User: The target is a PucR C-terminal helix-turn-helix domain-containing protein from Micrococcaceae, and the starting design is a 64-residue minibinder.

Target: MPESSIEDVADLLFQDLQYLKATSVQRCLDEVPGYRGVAETDISSSVEQNLRMAIHAVKSGMVPASSDLAPEARVAQVRFHQGLRIEDVLRGYRLSMAVIQDRFLDIAHDVGLGDREILAAHRVLWGVSDSYTAALVHSYRESSVQQAVRDHELRQEYLRAVLSGSLAGSELGTRSADFGIDPQRAFHAVHARARQGVSPDELLRTLAAQMPTGDGVLTVRAGDVLGFAAGVPELPGNNATVALGPALPLAELPRSKAGADRVFDAAWKRMSGGVFSLEDLTWRTAARDPDVTAVLRRRYLAPFAADAEFGRIVLESVRSYLAHDRRISAAAKAMSVHENTLRYRLQKFEQATGARLDATNTIVELSWAFEACQDGTPEPL

Starting design: MKKKSDSSHRKLRALAKMAYRMMLEGMSIKEFVEEFRKEIFDDDDDEDLNELIEEFLEELKKFR

Structure prediction before any mutation:
Amino acid sequence: MPESSIEDVADLLFQDLQYLKATSVQRCLDEVPGYRGVAETDISSSVEQNLRMAIHAVKSGMVPASSDLAPEARVAQVRFHQGLRIEDVLRGYRLSMAVIQDRFLDIAHDVGLGDREILAAHRVLWGVSDSYTAALVHSYRESSVQQAVRDHELRQEYLRAVLSGSLAGSELGTRSADFGIDPQRAFHAVHARARQGVSPDELLRTLAAQMPTGDGVLTVRAGDVLGFAAGVPELPGNNATVALGPALPLAELPRSKAGADRVFDAAWKRMSGGVFSLEDLTWRTAARDPDVTAVLRRRYLAPFAADAEFGRIVLESVRSYLAHDRRISAAAKAMSVHENTLRYRLQKFEQATGARLDATNTIVELSWAFEACQDGTPEPL
Amino acid sequence: MKKKSDSSHRKLRALAKMAYRMMLEGMSIKEFVEEFRKEIFDDDDDEDLNELIEEFLEELKKFR
């Protein structure tokens, strides 16, 4: 007596398509809350596609590759934009697969299909489910990435306009509202760079985690973290240089940015990790004019060029003297030398330069020279 | 025939329900195989079907 084939069972499943679709749609609406906001005709269309795909695969005995299912899997992009989570999309699909598996078993039992053929069909249904869920996840993730890229671009455009001052008046208010920002509130411009072992994105996450909605906006641009913040951030270590401009309303933020950039340049040049403002660095952010620096280098450093080893020793002794408030005993102790040795070196400095170390003007100019002409041993703050 | 077919139908329906649970809940293949074997071998006298199911479970690992 000829036995029914798996193709005969597949044909019977096609005859039941409207029942399978109606049952699957109802279960989706009952069991997946995320679908209750989706038009029933949209759900029904997707379910029918899923059922036809499964039945065709059972009939042919062939499992399509995930890449071959990419057109059908574009529904995941639609579900992403409707606000469904990927878990909801997968659950809805798997409900239709459960419905067709149950009906397949009923039909296979009624027609006397053999156990080996039943298991072969389940292998195909598993394969289709595996291939299609992979395609769905890929398509959903693609939309998620595209949305993140768009959100990033909008944030960067906003920050560029605020930091440059090209966004003004009512437009500043309107655009700031999109980010939950009160433009009349005072913010520090932020310029930060990660040090060795920390990525720019990791630094962004660390700083942004301290900023509730309305407290600032940050982005990564050209490897640096840029933007503005209402508060002073904390760093868990010294793995970055974070520079803050003065706190100003957004209309004046370009001034804060100019300050942040000067603070950053000074702190980064000193190889300093941590959080810095104008109050931390003060005159050091201004000691940068190259013409003035050239005059001071010639006046205080150039006289020691002919004897670099002795000159280095003398200049280090002068540094120690200034760092210890011109107290001979403290400076000599810090250098592990006798006070008379320090006095000798200071005298040699005065002889070579013609300067007096007890003159206020010498101290000012020399402090500038040491700051601007750094040789890798910056003054402690 | 009818009795054997009803027993096979019950086991194959249990397989389908456990497969759905694995897919939905993120159950590992090991967990799935362990749970399904407990259900089949605790209440089974059809050795031919059990061999087919074991072949199927071994092939299932290809899709993970």
């Amino acid at each position: 007596m000829p036995e029914s084939s798996i193709e005969d069972v597949a044909d019977l499943l096609f005859q039941d398509l409207q029942y399978l679709k109606a049952t699957s749609v109802q279960r989706c609406l009952d069991e997946v809350p995320g679908y209750r906001g989706v038009a029933e005709t949209d759900i029904s269309s997707s379910v029918e596609q899923n059922l036809r795909m499964a039945i065709h695969a059972v009939k042919s005995g062939m499992v399509p590759a995930s890449s071959d299912l990419a057109p059908e899997a574009r529904v995941a992009q639609v579900r992403f934009h409707q606000g469904l989570r990927i878990e909801d999309v997968l659950r809805g699909y798997r409900l239709s697969m459960a419905v067709i598996q149950d009906r397949f078993l009923d039909i296979a039992h009624d027609v006397g299909l053999g156990d080996r053929e039943i298991l072969a069909a389940h292998r195909v249904l598993w394969g289709v489910s595996d291939s299609y869920t992979a395609a769905l996840v890929h398509s959903y993730r693609e939309s998620s990435v595209q949305q993140a890229v768009r959100d990033h671009e909008l944030r960067q455009e906003y920050l560029r306009a605020v930091l440059s001052g090209s966004l003004a008046g009512s437009e500043l208010g309107t655009r700031s509202a999109d980010f939950g920002i009160d433009p009349q509130r005072a913010f520090h411009a932020v310029h930060a760079r990660a040090r060795q072992g920390v990525s720019p994105d990791e630094l962004l996450r660390t700083l942004a985690a301290q900023m509730p909605t309305g407290d600032g906006v940050l982005t990564v641009r050209a490897g640096d973290v840029l933007g503005f913040a209402a508060g002073v951030p904390e760093l868990p270590g010294n793995n970055a240089t974070v520079a803050l401009g003065p706190a100003l309303p957004l209309a004046e933020l370009p001034r804060s940015k100019a300050g942040a950039d000067r603070v950053f340049d000074a702190a980064w040049k000193r190889m300093s990790g941590g959080v810095f403002s104008l109050e931390d660095l003060t005159w050091r952010t201004a000691a940068r004019d190259p013409d003035v620096t050239a005059v001071l280098r010639r006046r205080y450093l150039a006289p020691f060029a002919a004897d670099a080893e002795f000159g280095r020793i003398v200049l280090e002794s002068v540094r120690s003297y200034l760092a210890h408030d011109r107290r001979i005993s403290a400076a000599a102790k810090a250098m592990s030398v006798h006070e008379n040795t320090l006095r000798y070196r200071l005298q040699k400095f005065e002889q070579a330069t013609g300067a007096r170390l007890d003159a206020t003007n010498t101290i000012v100019e020399l402090s500038w020279a040491f700051e601007a002409c750094q040789d890798g041993t910056p003054e402690p703050l | 025939m009818k009795k054997k077919s009803d027993s096979s139908h019950r086991k194959l329906r249990a397989l389908a329900k456990m497969a759905y649970r694995m897919m939905l809940e993120g159950m590992s293949i090991k967990e799935f195989v362990e749970e399904f074997r407990k259900e089949i071998f605790d209440d089974d006298d059809d050795e031919d079907l059990n061999e087919l199911i074991e072949e199927f479970l071994e092939e299932l690992k290809k899709f993970r």

How does the design sit on the target?

Expert: It finds no reliable placement. All structures and outcomes here are computed, with no experimental check. Each variant is compared with the reference, the best design so far.

User: What happens with L to D at position 12 and A to L at position 19, in the binder's first helix?

Expert: Predicted affinity falls. Neither version settles on the target, so contacts cannot explain why. The starting design remains the reference.

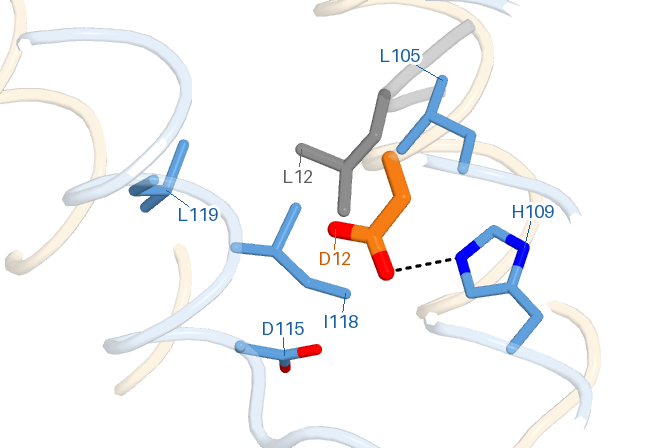
L to D at position 12 near target D115, I118 and L119, with close-ups showing the old side chain in gray, the new in orange and target residues in blue. Throughout, dashed lines are the polar contacts of just the one model drawn; the text counts only contacts that most of the models share.

User: And A to G at position 19 with M to Q at position 23?

Expert: Computed binding goes up, making this the reference. A pose emerges in which binder Q23 lies against target W126 and hydrogen-bonds through its backbone to target R94, while G19 just grazes W126. Glycine may leave room for that bulky ring, but either mutation could be responsible.

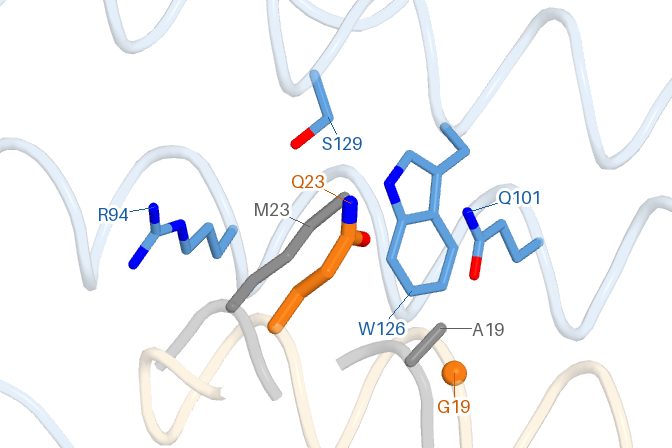
M to Q at position 23 and A to G at position 19, with target R94, W126 and S129.

User: What about S to R at position 5, plus L to F at position 57 in the third helix?

Expert: This is expected to be a stronger binder, and both mutations are kept. The long arginine reaches target loop residue G112, where serine made no lasting contact, and binder H9 gains a hydrogen bond to the backbone of target L113. Neither residue at 57 steadily touches the target, so any contribution there is probably indirect.

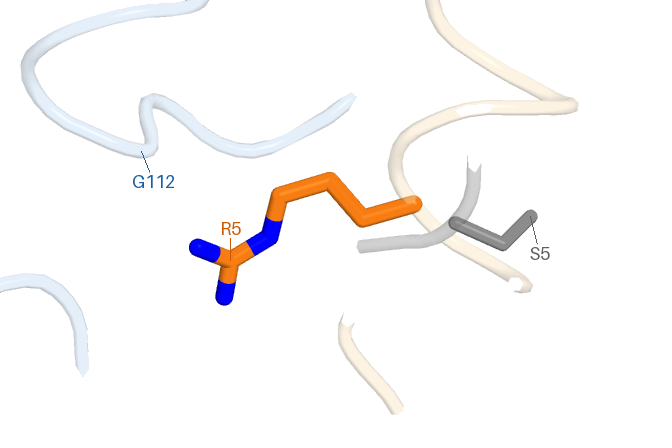
S to R at position 5, with target G112.

User: G to E at position 19 and F to N at position 56?

Expert: Predicted affinity falls sharply, so the reference stands. Binder F56 rests on target L119, H122 and R123; asparagine hydrogen-bonds to R123 but leaves H122. Binder E19 adds a hydrogen bond to H122, while F32 loses target W126. The new polar contacts seem poor compensation for aromatic packing.

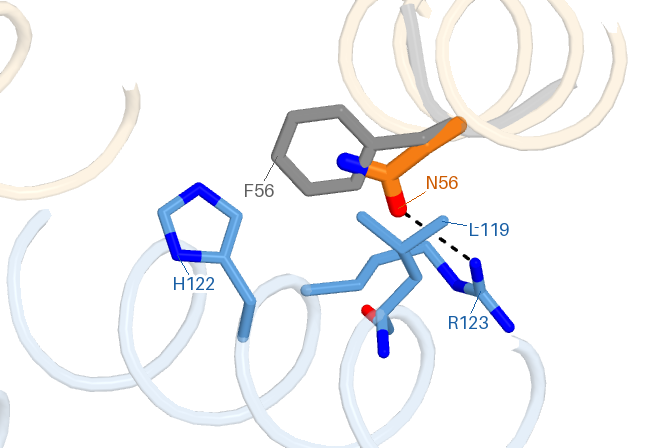
F to N at position 56, with target L119, H122 and R123.

User: How does A to Y at position 16 fare with L to F at position 24?

Expert: Computed binding is about level, and neither is adopted. Tyrosine fills space alanine hardly reaches, among target Q101, F104, L105, I118 and H122. Binder F24 extends leucine's contact with target R94 to Y93 and T133. Binder S8 and H9 lose hydrogen bonds, however, which may offset the gains.

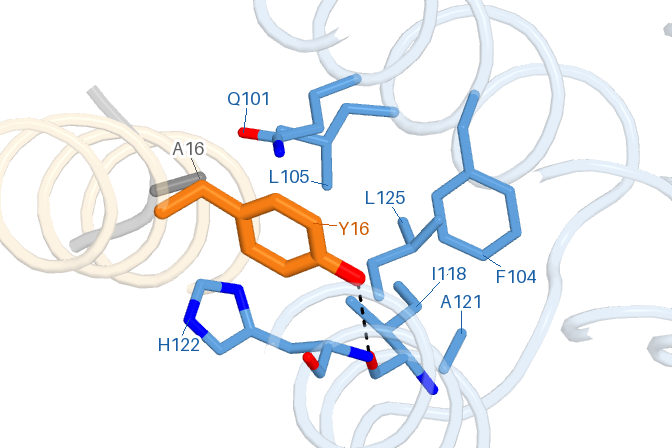
A to Y at position 16, with target Q101, F104, L105, I118 and H122.

User: L to M at position 24 and F to Y at position 63?

Expert: Predicted affinity is essentially unchanged, as is the reference. Binder M24 keeps target R91's neighbor on the helix, R94, and adds R91 itself. Binder Y63 stays on target W126, G127 and D130 but trades R123 for the target's V63. These similar side chains appear to exchange comparable contacts.

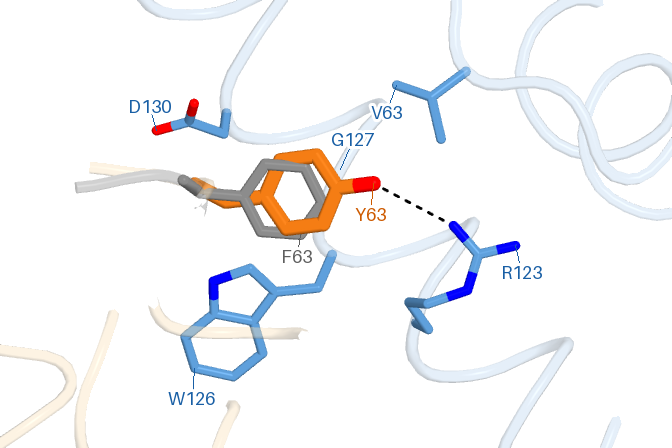
F to Y at position 63, with target V63, R123, W126, G127 and D130.

User: Back in the first helix, D to S at position 6 and L to K at position 15?

Expert: The variant is expected to be a much weaker binder and is dropped. It no longer has a dependable pose. Binder D6 and L15 only brush target H109 and L119, respectively, so their contacts hardly explain this. Added positive charge on an already basic helix might contribute.

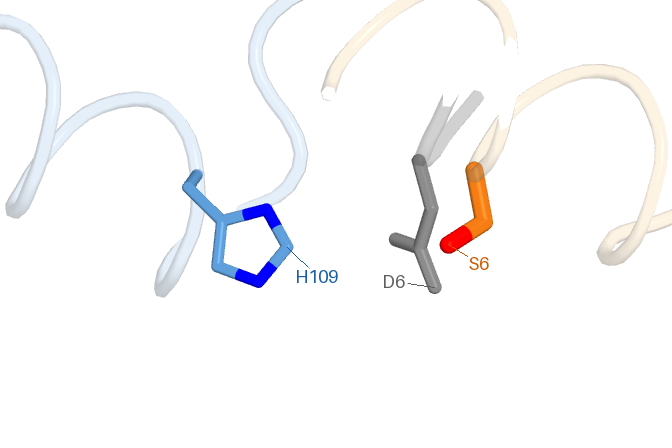
D to S at position 6, with target H109.

User: H to M at position 9, with L to V at position 52?

Expert: Computed binding goes down, and the reference stays. Methionine nestles against target L105, H109 and I118 but cannot reproduce histidine's hydrogen bonds to H109, D115 and the L113 backbone. Binder R13 also loses its salt bridge to target D102. Since V52 retains leucine's contacts, the lost polar interactions are a plausible cause.

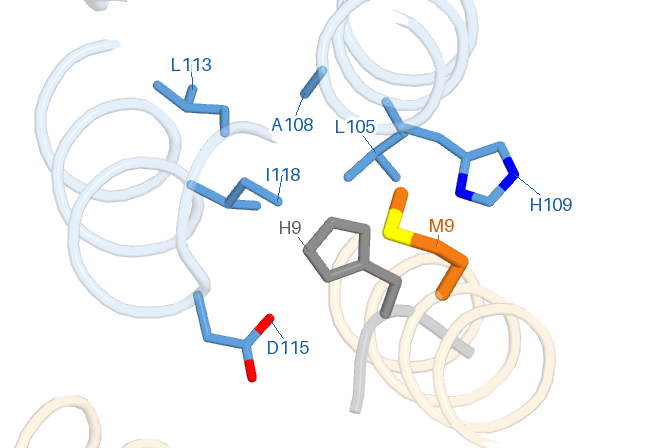
H to M at position 9, with target L105, H109, L113, D115 and I118.

User: Q to G at position 23 and L to E at position 52?

Expert: Predicted affinity falls, so neither is retained. Glycine gives up glutamine's packing on target W126 and hydrogen bond to S129, and may loosen the helix. Binder E52 forms a salt bridge with target R116 but loses leucine's contact with D115, whose negative charge may repel it.

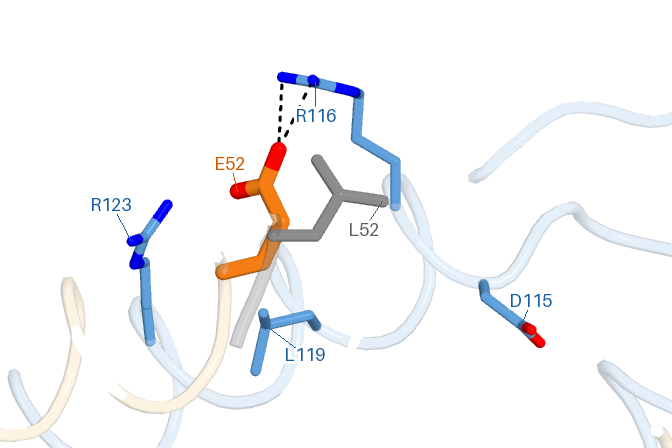
L to E at position 52, with target D115 and R116.

User: What does Y to L at position 20 do alongside L to F at position 24?

Expert: Computed binding goes up, giving a new reference. Binder L20 sheds tyrosine's hydrogen bond to the target Q101 backbone but keeps A98 and Q101 and adds M97. Binder F24 spreads from target R94 onto L90, Y93 and T133. Both plausibly suit this largely hydrophobic patch, though their contributions cannot be separated.

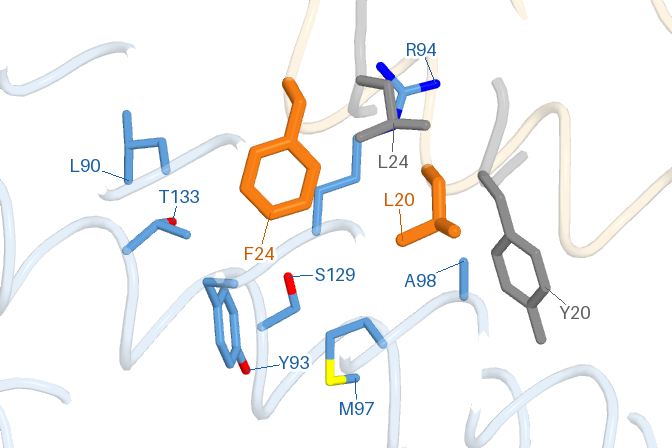
Y to L at position 20 and L to F at position 24, with target L90, Y93, R94, M97, A98 and T133.

User: And A to Y at position 16 with Q to H at position 23?

Expert: Predicted affinity rises, and both carry forward. Tyrosine again fills the space by target F104 and L105, hydrogen-bonding to the backbones of I118 and H122. Binder H23 lies on target W126 and S129, replacing glutamine's hydrogen bonds with one to the D130 backbone. Y16 appeared earlier in a neutral pair, so the gain may depend on L20 or come from H23.

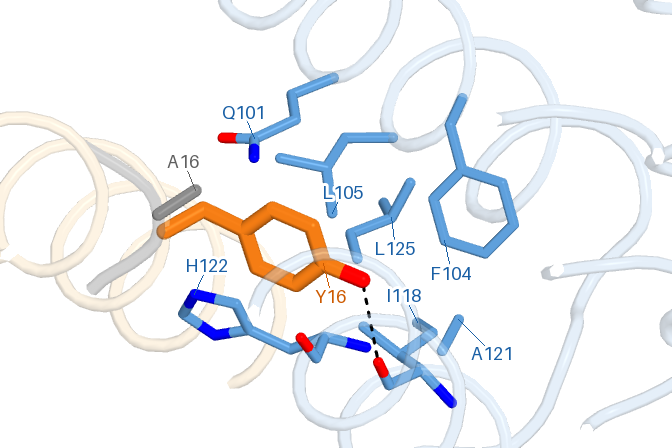
A to Y at position 16, with target F104, L105, I118 and H122.

User: D to E at position 6 and L to I at position 12?

Expert: A weaker binder is expected, so the reference holds. Binder L12 contacts target D115, I118 and L119, whereas isoleucine keeps only D115, perhaps because branching near the backbone fits less well. Binder E6 also loses aspartate's faint contact with target H109.

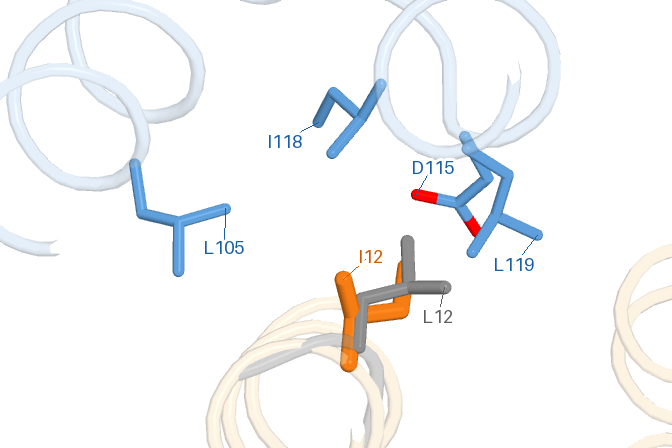
L to I at position 12, with target D115, I118 and L119.

User: H to Q at position 23, with S to T at position 28 in a binder loop?

Expert: Computed binding goes down, and both are discarded. Glutamine still meets target W126 and hydrogen-bonds to its backbone, but lacks histidine's contacts with S129 and D130. Position 28 stays clear of the target, which suggests that histidine matters, although a loop effect is possible.

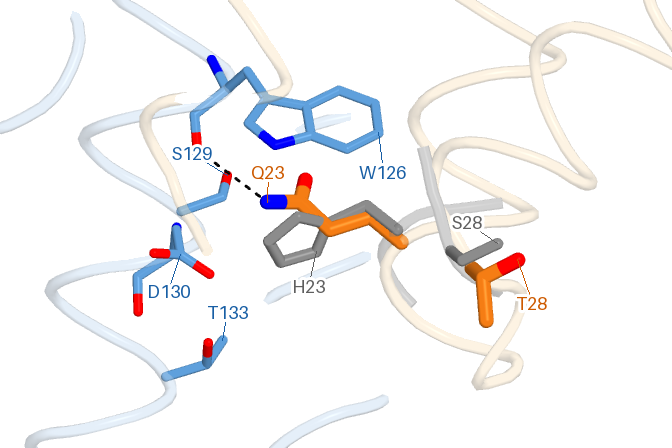
H to Q at position 23 and S to T at position 28, with target W126, S129 and D130.

User: I to V at position 29, in the second helix, and F to L at position 56?

Expert: Predicted affinity falls steeply, leaving the reference in place. Binder V29 still touches target W126, though with a smaller side chain. Binder L56 keeps target H122 and R123 but loses L119, and binder D46 comes near the like-charged target D115. Thinner packing and repulsion could both contribute.

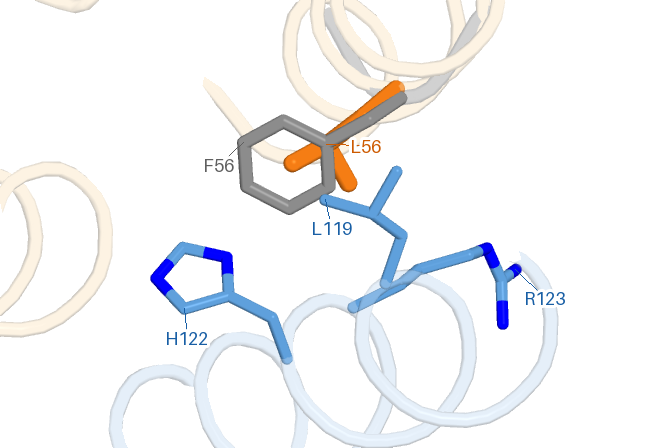
F to L at position 56, with target L119, H122 and R123.

User: What if L to I at position 12 accompanies F to L at position 56?

Expert: This is expected to be a weaker binder, and is not kept. Binder I12 loses target I118, L56 again loses L119, and H23 loses its hydrogen bond to the D130 backbone. The drop is smaller than with V29, hinting that shortening I29 has its own cost.

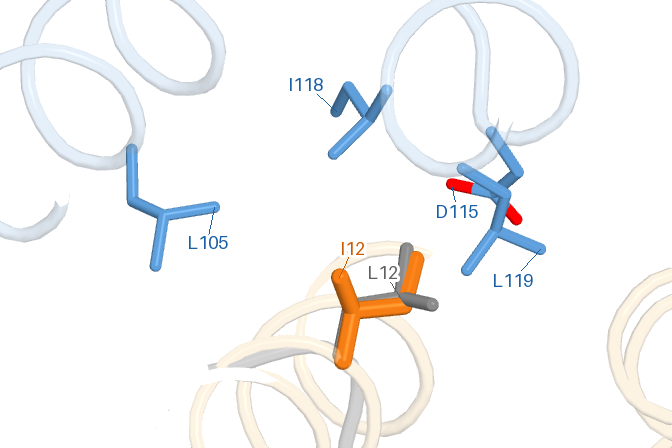
L to I at position 12, with target D115, I118 and L119.

User: Which design is best overall, and what does this target want?

Expert: The best carries R5, Y16, G19, L20, H23, F24 and F57. Its interface is confidently modelled, and its predicted affinity is far above that of the start.

Final design: MKKKRDSSHRKLRALYKMGLRMHFEGMSIKEFVEEFRKEIFDDDDDEDLNELIEEFFEELKKFR

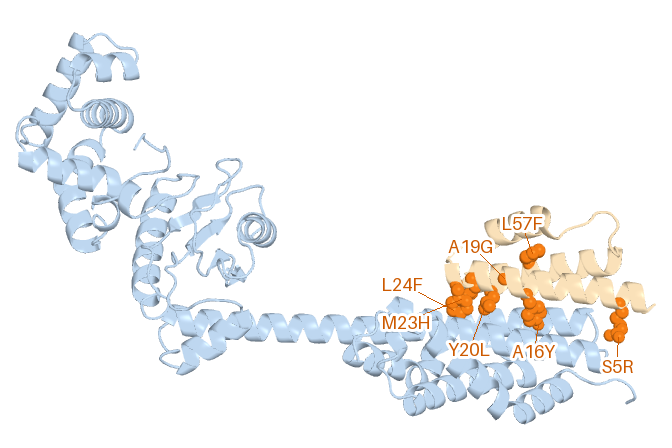
The final complex, with the target pale blue, the binder pale orange and side chains that differ from the start as orange spheres.

The predictions favor broad packing from the binder's first and third helices. Position 12 suits leucine against target I118 and L119, 16 a tyrosine that both packs and hydrogen-bonds, and 20 and 24 leucine and phenylalanine around target R94. Position 56 suits phenylalanine across target L119, H122 and R123. Target W126 is surrounded by binder H23, I29, F32, L60 and F63, with tiny G19 nearby.

Polar residues complete the modelled interface. Binder R5 and H9 meet target H109, R13 pairs with target D102 and D106, and E25 and E55 pair with target R94 and R116, respectively.

The predictions disfavor shrinking 23, 29 or 56, putting isoleucine at 12, and trading packing for polar contacts at 52 or 56. Because mutations come in pairs, each single-position preference remains an inference.